Interviewer: What is the target?

Designer: It is an inositol-1-monophosphatase from Acidobacteriota, an enzyme that removes phosphate from inositol monophosphate. The sequence may cover only one domain. The binder is a 64-residue minibinder.

Interviewer: Here is the target sequence: MFNVTLGLERAGELVAGVIYDPIRQELFTAERGAGAYLNNRRIRVSDVQQLGDSLASTGFPSRKRHHNVNIHFYYQLAMASHGVRRTGSAAIDLAYVACGRLDFFWEFGLKPWDMAAGSLIVQEAGGRVSDMKGAPHSVTGSEHLLADNGALHGQVLEIFDEIFHGQFRATMPSIG

Interviewer: And the starting binder: MELEEVIEFLIDYIEFLYSDERGKKKLPERAYVSFSNGEKEIFDFEAYRDDDDRIYITVKEVSS

Structure prediction before any mutation:
Amino acid sequence: MFNVTLGLERAGELVAGVIYDPIRQELFTAERGAGAYLNNRRIRVSDVQQLGDSLASTGFPSRKRHHNVNIHFYYQLAMASHGVRRTGSAAIDLAYVACGRLDFFWEFGLKPWDMAAGSLIVQEAGGRVSDMKGAPHSVTGSEHLLADNGALHGQVLEIFDEIFHGQFRATMPSIG
Amino acid sequence: MELEEVIEFLIDYIEFLYSDERGKKKLPERAYVSFSNGEKEIFDFEAYRDDDDRIYITVKEVSS
């Protein structure tokens, strides 16, 4: 998937963000305090209130780099949500959370250029961004991220916290 | 894309965003850039506006 991203920062704060998908001709933009837009039309995150009704996305930046730690998260969230997609681009997933096509997104192993523009666009669309432990997200300091519509934030973090502590709501099927 | 081309892109975009601010917005100092089939970089820079309302960027560091 091809895209172009640009995030601008001043004094440790993101001030502008752009994500452009030339294949779909979709230009996602935000400026701090001015809202988020898709092709110059105002966008907002979804209004989905229950995790069981939600559509999420995640990705694996490289299986070799992380020993598939996200597999545990993927299984639990796939069972708890309405579904989990994989678009192949963190920036596009963030843009889709911002415009309500997805309800939340998480991923490990993200680089600053994967997160900067999309984080601001989600926030300006009325969404929430944190790391996967609920701490304030840092473009240069955080290597994992949760972005969501706000309403799901606590519900998703609760499952993440359980997994980080070795507790799993859905059990693996027995294969004998 | 070469470094000079990325800098020209940054100047053009910053001018687009800040051209209508009668000096009220402070200019950015860091850019996070990704072209999915090309450059993926962090630019630390100083930006300032001269008396002719032109924006100049002095790149301090580029990292990837």
């Amino acid at each position: 998937m091809f895209n172009v991203t640009l995030g601008l920062e001043r004094a440790g704060e993101l001030v502008a963000g752009v994500i452009y998908d030339p294949i779909r001709q979709e230009l996602f933009t935000a400026e701090r305090g001015a809202g988020a837009y898709l092709n110059n039309r105002r966008i907002r995150v979804s209004d989905v209130q229950q995790l069981g009704d939600s559509l999420a996305s995640t990705g694996f930046p490289s299986r070799k780099r992380h020993h598939n730690v996200n597999i545990h998260f993927y299984y639990q969230l796939a069972m708890a949500s309405h579904g989990v997609r994989r678009t192949g681009s963190a920036a596009i997933d963030l843009a889709y959370v911002a415009c309500g096509r997805l309800d939340f997104f998480w991923e490990f192993g993200l680089k600053p250029w994967d997160m900067a523009a999309g984080s601001l666009i989600v926030q300006e669309a009325g969404g929430r961004v944190s790391d996967m432990k609920g701490a304030p997200h840092s473009v240069t300091g955080s290597e994992h991220l949760l972005a969501d519509n706000g309403a799901l934030h606590g519900q998703v973090l609760e499952i993440f916290d359980e997994i980080f502590h070795g507790q799993f709501r859905a059990t693996m099927p027995s294969i004998g | 894309m070469e470094l000079e081309e990325v800098i020209e892109f940054l100047i053009d975009y910053i001018e687009f965003l800040y051209s209508d601010e009668r000096g009220k917005k402070k200019l950015p100092e860091r850019a996070y850039v990704s072209f999915s089939n090309g450059e993926k970089e962090i630019f630390d820079f100083e930006a300032y506006r001269d008396d002719d309302d032109r924006i100049y960027i002095t790149v301090k560091e580029v990292s990837s």

Interviewer: Where on the target does the binder sit?

Designer: Mostly along the target strand from V4 to R10, with the loop M1 to N3 at one end and A11 at the other. Nearby are V15, A16 and E31, the helix residues P112, W113 and A116, and the loop residues V139 and T140. So the site mixes greasy surface, such as L6, L8 and W113, with charges at E9, R10 and E31. The binder lays its own strand 1 along that target strand, and its helix 1 and strand 2 add side contacts. Everything here, structures and binding effects alike, is computed; nothing was measured.

Interviewer: Round 1 is P28K. What does P28 do, and is the variant predicted to be better, worse or a tie?

Designer: P28 opens the binder's strand 1 and rests against the target's L8. Worse, by prediction, and by a wide margin. The model no longer places the binder convincingly, so K28 has no contacts to read. A likely reason is that a charged lysine suits a leucine less well than proline's nonpolar ring. The starting design remains the current lead.

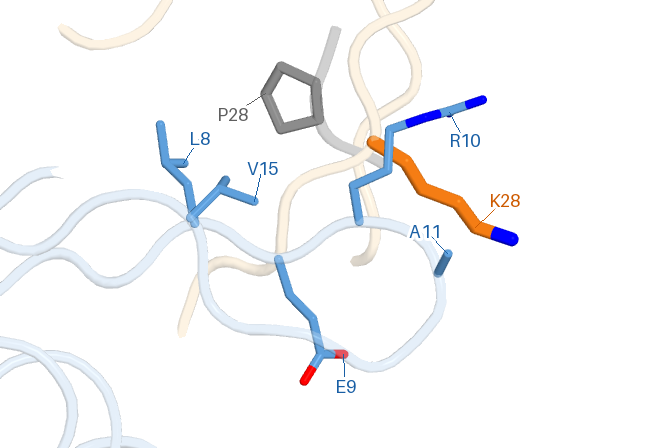
Binder substitution P28K, with the old side chain gray and the new one orange, laid onto the earlier design's pose beside target residues L8, E9, R10, A11 and V15 in blue. Only one of the repeated predictions is pictured each time, with dashes for its possible hydrogen bonds; some don't hold up in repeat predictions, and the text doesn't count them.

Interviewer: Round 2 joins two substitutions, Y32H + S64A. Are they predicted to enhance affinity, reduce it or leave it neutral?

Designer: Y32, mid-strand, pairs backbone to backbone with the target's G7, hydrogen-bonds to E9 and packs against E9, P112, A116, V139 and T140. S64, at the chain's end, only grazes W113. Affinity-reducing, the model predicts, and strongly so. The pose is lost, and the round can't separate the two changes. Histidine is smaller than tyrosine and lacks its hydroxyl, which may matter at so busy a position. The lead stays.

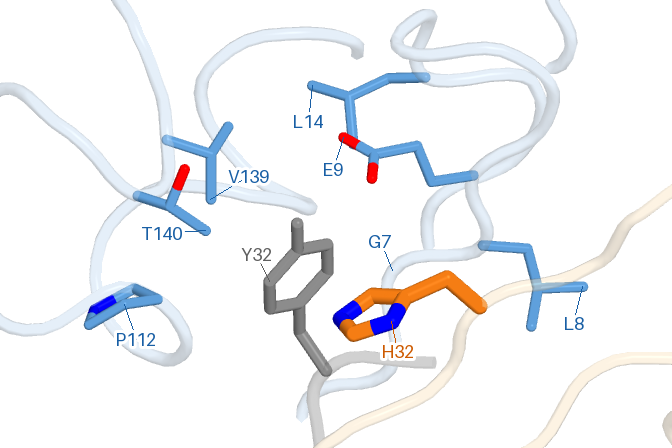
Binder substitution Y32H laid onto the earlier design's pose, near target residues G7, L8, E9, L14, P112, V139 and T140.

Interviewer: Round 3 is P28K + S34K. What is that expected to do to binding?

Designer: P28 is the residue against L8. S34, further along strand 1, pairs its backbone with the target's T5 and packs on W113. The pair is predicted to impair binding severely, again with no dependable placement. P28K did the same alone, so this round says little about S34K. The lead is unchanged.

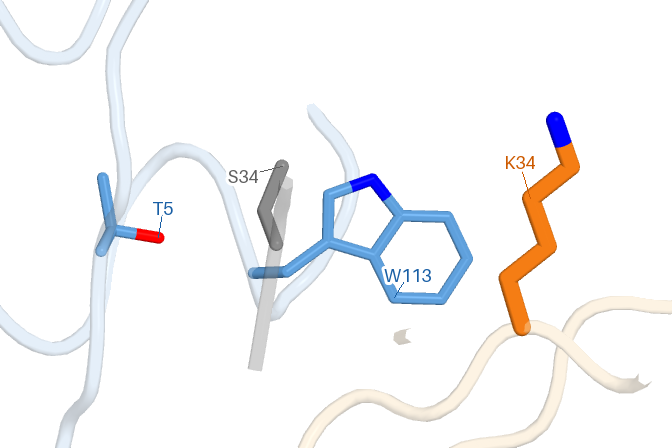
Binder substitution S34K laid onto the earlier design's pose, near target residues T5 and W113.

Interviewer: Round 4 is K25H + V33Q. Better, worse or a tie, by prediction?

Designer: K25, in the loop before strand 1, forms a salt bridge with the target's E31. V33, in the strand, lightly touches T5, L6 and W113. Worse is the prediction, by a large margin, and no trustworthy contacts remain. Histidine is mostly uncharged at neutral pH, so it may answer E31 less well, but V33Q could equally be to blame. Neither change is kept.

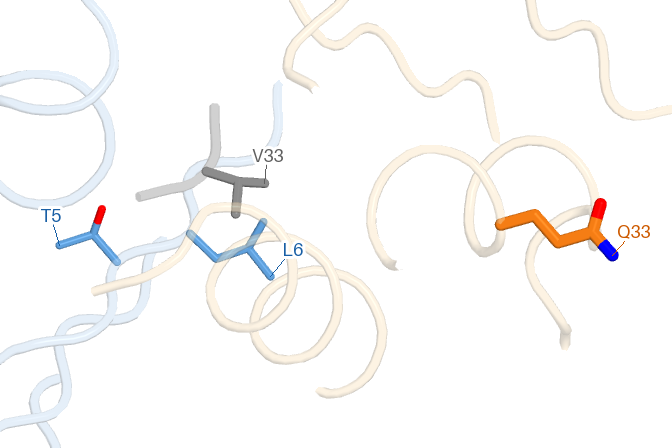
Binder substitution V33Q laid onto the earlier design's pose, near target residues T5 and L6.

Interviewer: Round 5 is Y18F, which removes a single hydroxyl. Is it modelled as enhancing, reducing or neutral for affinity?

Designer: Y18 is on helix 1 and has only a faint contact with the target's V15. Affinity-reducing, according to the model, and heavily. The binder's position becomes uncertain, and so faint a contact doesn't explain so large a drop. The lead holds.

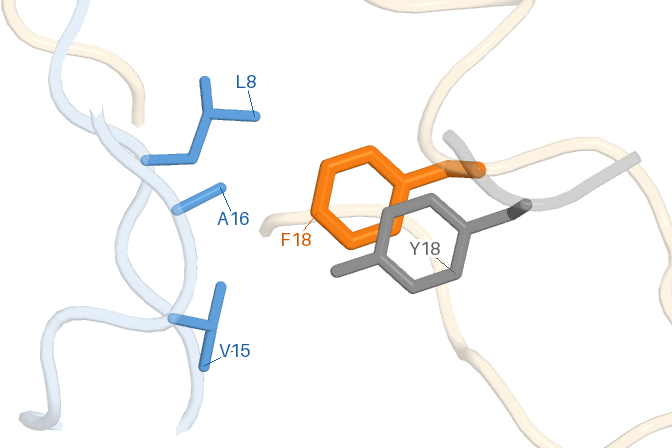
Binder substitution Y18F, near target residues L8, V15 and A16.

Interviewer: Round 6 is F35Q. What does it do to predicted binding?

Designer: F35 sits near the end of strand 1 and packs on the target's V4. The substitution is predicted to leave binding about unchanged. Q35 makes only light contact with F2, N3 and V4, and the backbone hydrogen bond from the binder's L27 to R10 disappears. Glutamine is a poor nonpolar partner for valine, yet little seems to depend on that contact. As a tie, it isn't carried forward.

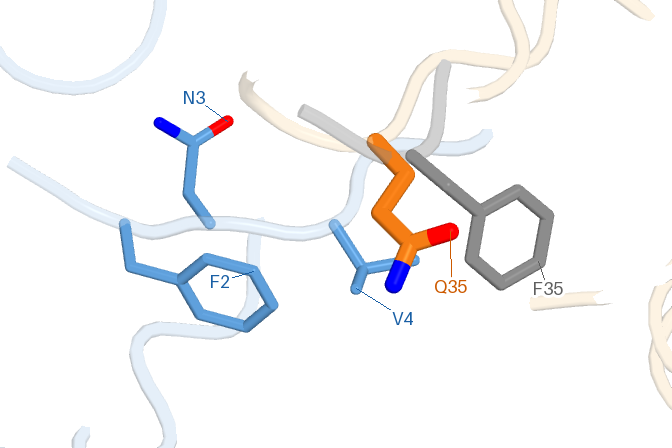
Binder substitution F35Q, near target residues F2, N3 and V4.

Interviewer: Round 7 is L27F. Is it predicted better, worse or a tie?

Designer: L27 is at the start of strand 1, where its backbone hydrogen-bonds to the target's R10. Worse, the prediction says, and far worse. No reliable pose survives. Phenylalanine has the same backbone to offer, and round 6 lost that bond without a penalty, so the contacts don't account for this result. The lead stays.

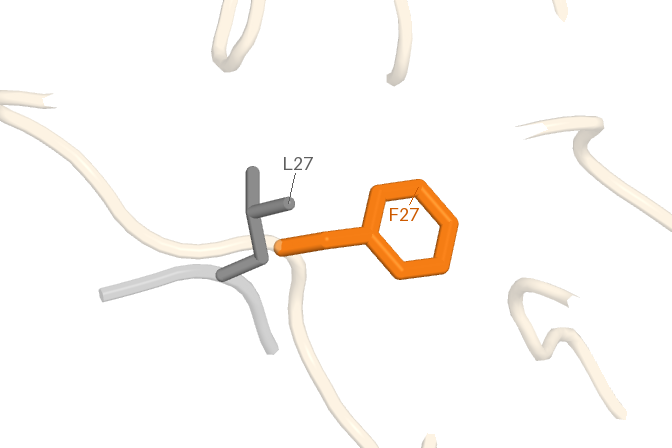
Binder substitution L27F, with no target residue close enough to be drawn.

Interviewer: Round 8 returns to a position from round 2, with Y32L alone. Enhancing, reducing or neutral for computed affinity?

Designer: Y32 is still the residue that pairs with G7, bonds to E9 and covers P112, A116, V139 and T140. Affinity-reducing, in the model's view, and by a lot; the complex is no longer placed with confidence. Leucine is nonpolar but has neither the aromatic ring nor the hydroxyl, so grease alone probably can't replace tyrosine. The lead is unchanged.

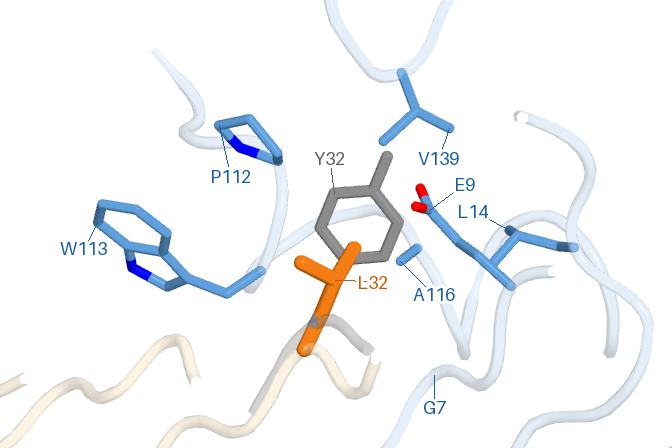
Binder substitution Y32L, near target residues G7, E9, L14, P112, W113, A116 and V139.

Interviewer: Round 9 is E29R, a reversal of charge. What is its expected effect on binding?

Designer: E29, in strand 1, pairs backbone to backbone with the target's E9. Its side chain packs on R10, forms a salt bridge with it, and hydrogen-bonds to the backbone of A11. The model expects R29 to impair binding badly, and it offers no firm pose. The likely trouble is a positive charge brought up to the positive R10. E29 stays in the lead.

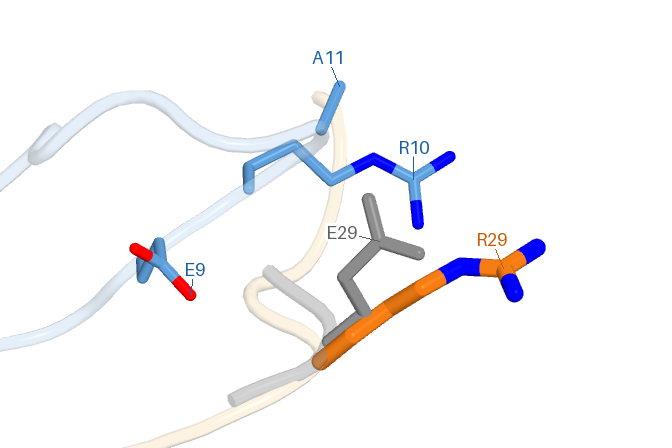
Binder substitution E29R, near target residues E9, R10 and A11.

Interviewer: Round 10 is Y18A + P28N. By prediction, better, worse or a tie?

Designer: These are the helix residue that brushes V15 and the proline against L8. Worse, as modelled, and by a wide margin, with the interface unresolved. Asparagine is polar, a doubtful match for leucine, but the round doesn't show which change does the harm. Neither is adopted.

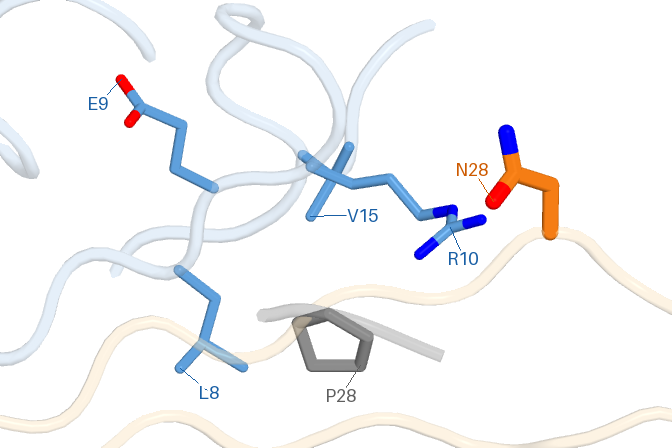
Binder substitution P28N laid onto the earlier design's pose, near target residues L8, E9, R10 and V15.

Interviewer: Round 11 is E41Q + S64N. Is the pair predicted to enhance affinity, reduce it or leave it neutral?

Designer: E41 is on strand 2 and S64 is the last residue; both just graze the target's W113. Affinity-enhancing, by prediction, and plainly so. N64 now packs on W113, while Q41 still only grazes it. Asparagine's larger side chain may cover more of the tryptophan, though the two changes aren't tested apart. Both go into the new current lead.

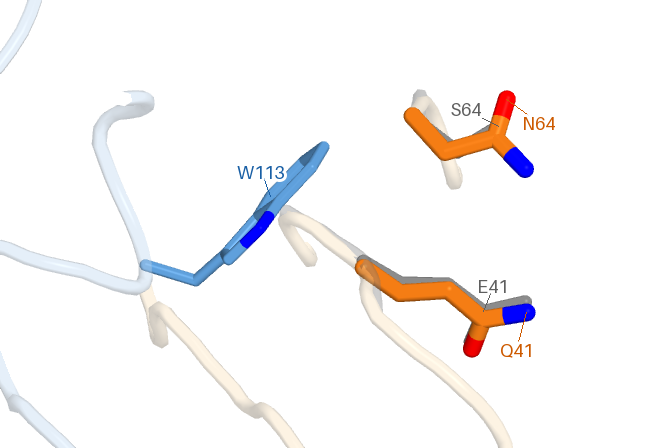
Binder substitutions S64N and E41Q, near target residue W113.

Interviewer: Round 12 builds on that with Y13V + S34L. What should happen to binding?

Designer: Y13, on helix 1, packs on the target's L6 and V18. S34 pairs its backbone with T5 and packs on W113. Together the changes are predicted to impair binding, a clear loss but not a collapse. V13 keeps L6 and drops V18, while L34 keeps both of its contacts. Elsewhere, I14 loses L8, I42 loses P112 and N64 loses W113. Valine's smaller size is a plausible cause, but S34L isn't cleared. The lead stays.

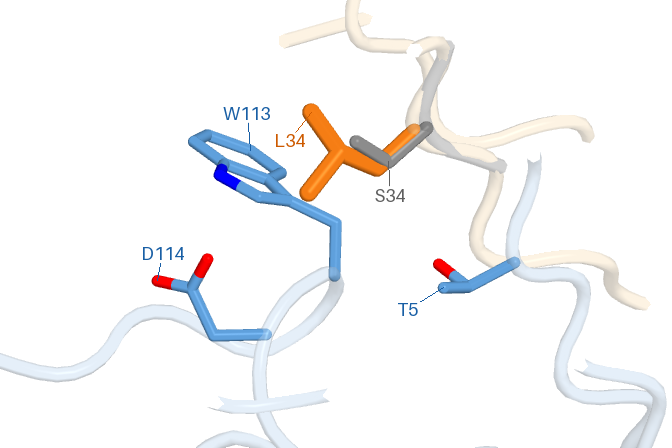
Binder substitution S34L, near target residues T5, W113 and D114.

Interviewer: Round 13 is P28I + V33H. Predicted better, worse or a tie?

Designer: P28 rests on L8, and V33 lightly touches T5, L6 and W113. Worse, the model predicts, by a large margin, with no usable contacts. Isoleucine is nonpolar like proline, so polarity can't be the complaint at 28; histidine at 33, more polar than valine, may be a poor neighbor for L6. The round can't settle it, and the lead is kept.

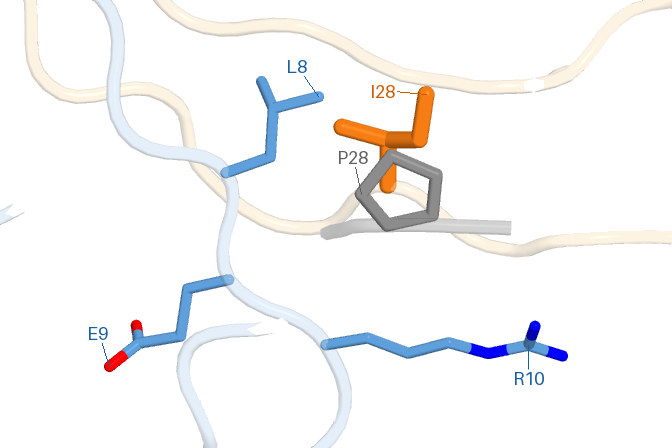
Binder substitution P28I, near target residues L8, E9 and R10.

Interviewer: Round 14 is I14V + A31I, one side chain trimmed and one enlarged. Enhancing, reducing or neutral, as computed?

Designer: I14, on helix 1, packs on the target's L8. A31, in strand 1, lightly touches L6, G7 and L8. Affinity-reducing is the prediction, and strongly, with the binder no longer securely placed. Both substitutions alter size beside L8, which may upset the fit, but neither can be singled out. The lead stands.

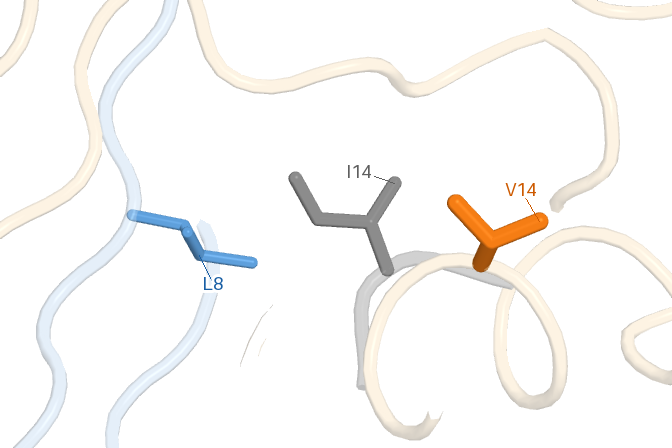
Binder substitution I14V laid onto the earlier design's pose, near target residue L8.

Interviewer: Round 15 is F9Y + S36T. What do they do to modelled binding?

Designer: F9, on helix 1, packs on the target's V4. S36, in the loop after strand 1, packs on F2 and N3, pairs its backbone with N3, and hydrogen-bonds to N3's backbone through its side chain. The pair is predicted to impair binding, plainly rather than drastically. Y9 finds no steady contact, and T36 keeps only F2. An added hydroxyl may suit valine poorly, but the loss of N3 could matter as much. Neither is kept.

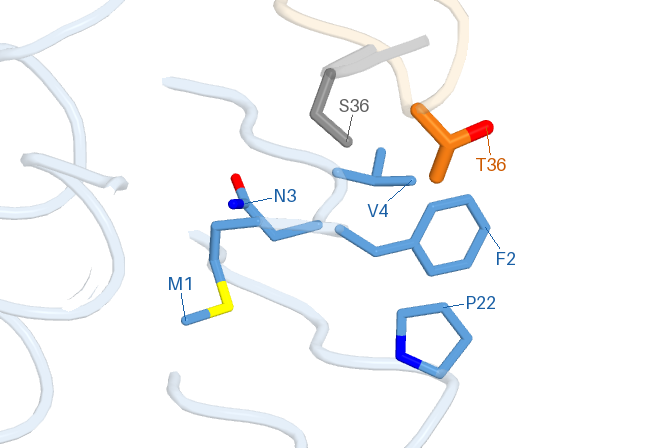
Binder substitution S36T, near target residues M1, F2, N3, V4 and P22.

Interviewer: Round 16 is E29Y. Is it better, worse or a tie in the predictions?

Designer: E29 holds R10 through a salt bridge, and also bonds with E9 and A11. Better, by prediction, and by a large margin. Y29 gives up those bonds and packs on L8 and R10. Meanwhile Y13 swaps L6 and V18 for A16 and a hydrogen bond to E31, L10 reaches L6, and K26 lets go of R10. A tyrosine ring can offer nonpolar surface to leucine and sit well beside a positive charge, which probably helps. E29Y is the only change here, so the gain is its own, and it joins the lead.

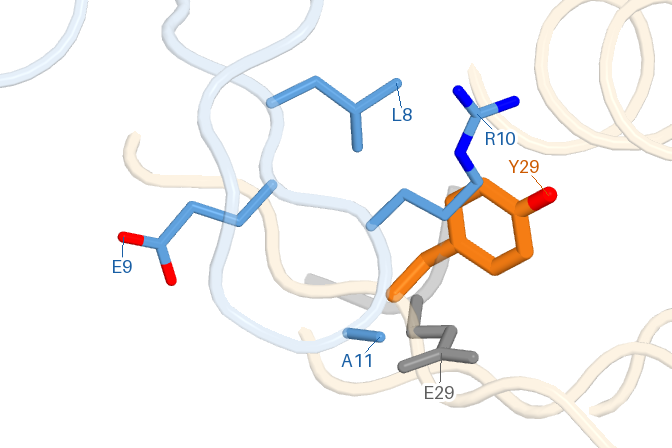
Binder substitution E29Y, near target residues L8, E9, R10 and A11.

Interviewer: Round 17 is Y13E + Y29F. Enhancing, reducing or neutral for predicted affinity?

Designer: In the current lead, Y13 packs on L8 and A16 and hydrogen-bonds to E31, while Y29 packs on L8 and R10. Affinity-reducing, the model says, by a clear step. E13 keeps A16 but puts a negative charge near the negative E31, the likeliest problem. F29 holds both of Y29's contacts, though its share isn't isolated. A hydrogen bond between S34 and T5 also goes. Both tyrosines stay.

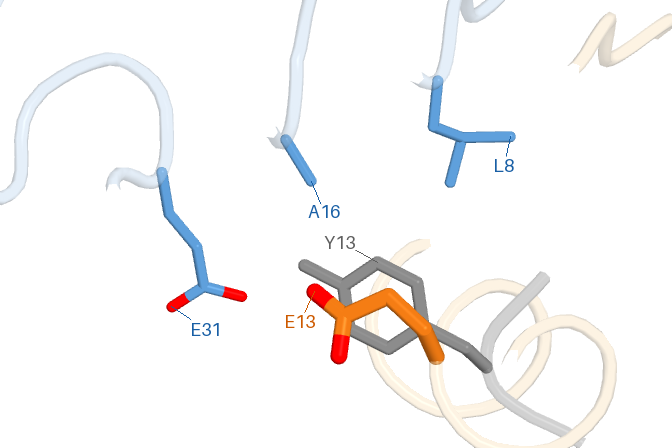
Binder substitution Y13E, near target residues L8, A16 and E31.

Interviewer: Round 18 is F35L + Q41Y. What is the expected effect?

Designer: F35 now only brushes N3, and Q41 has no steady contact. The pair is predicted to enhance binding, by a plain margin. L35 lightly touches F2, N3 and V4, while Y41 still touches nothing steadily. V33 now packs on L6 and S36 pairs its backbone with F2, but L10 loses L6 and S34 loses a hydrogen bond to T5. Those mixed shifts don't clearly explain the gain, and the changes aren't separated. Both are carried forward.

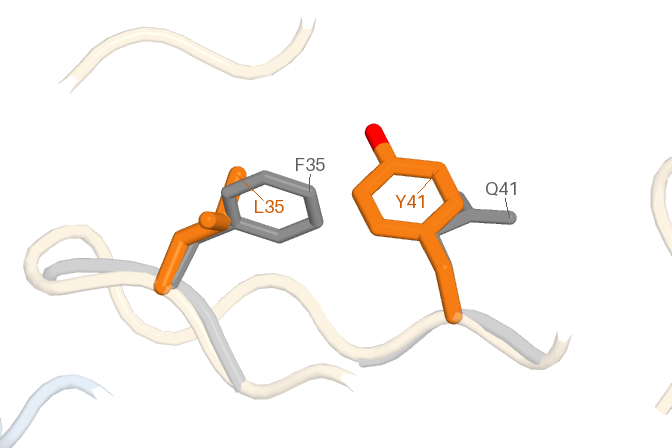
Binder substitutions F35L and Q41Y, with no target residue close enough to be drawn.

Interviewer: Which design finishes as the overall best?

Designer: The one from round 18. It carries E29Y, F35L, E41Y and S64N relative to the start, and is predicted to bind far better: MELEEVIEFLIDYIEFLYSDERGKKKLPYRAYVSLSNGEKYIFDFEAYRDDDDRIYITVKEVSN

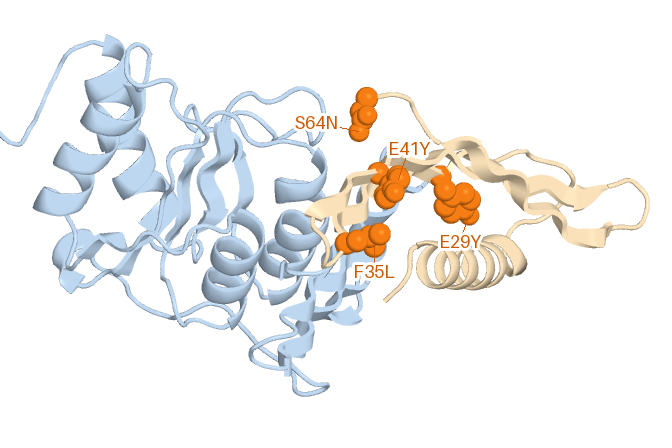
The whole final complex, target pale blue and binder pale orange, with the side chains that differ from the start shown as orange spheres.

Interviewer: So what does this target want from a binder?

Designer: The predictions favor a strand that pairs with the target's own, through R30 to E9, Y32 to G7 and S34 to T5. At 32 they favor tyrosine, with its ring and its hydroxyl; leucine alone fails, and histidine fails in company. At 29 they favor an aromatic that can lie on L8 and R10. Tyrosine beats glutamate there, and arginine, a like charge to R10, is one to avoid.

At 13, tyrosine suits L8, A16 and E31. Valine and glutamate both lose ground, though always alongside another change, and a negative charge near E31 looks unwise. Proline is the safe choice at 28: lysine fails alone, asparagine and isoleucine only in pairs. Keep Y18 and L27 too, even though their contacts don't say why.

Near L6 and L8, the predictions give no support for altering F9, I14, A31 or V33, but each was changed only with a partner, as were K25 and S36. Position 35 is more forgiving: glutamine ties, and leucine appears in a winning pair. The gains involving 41 and 64 also came in pairs, so treat tyrosine and asparagine there as promising, not proven.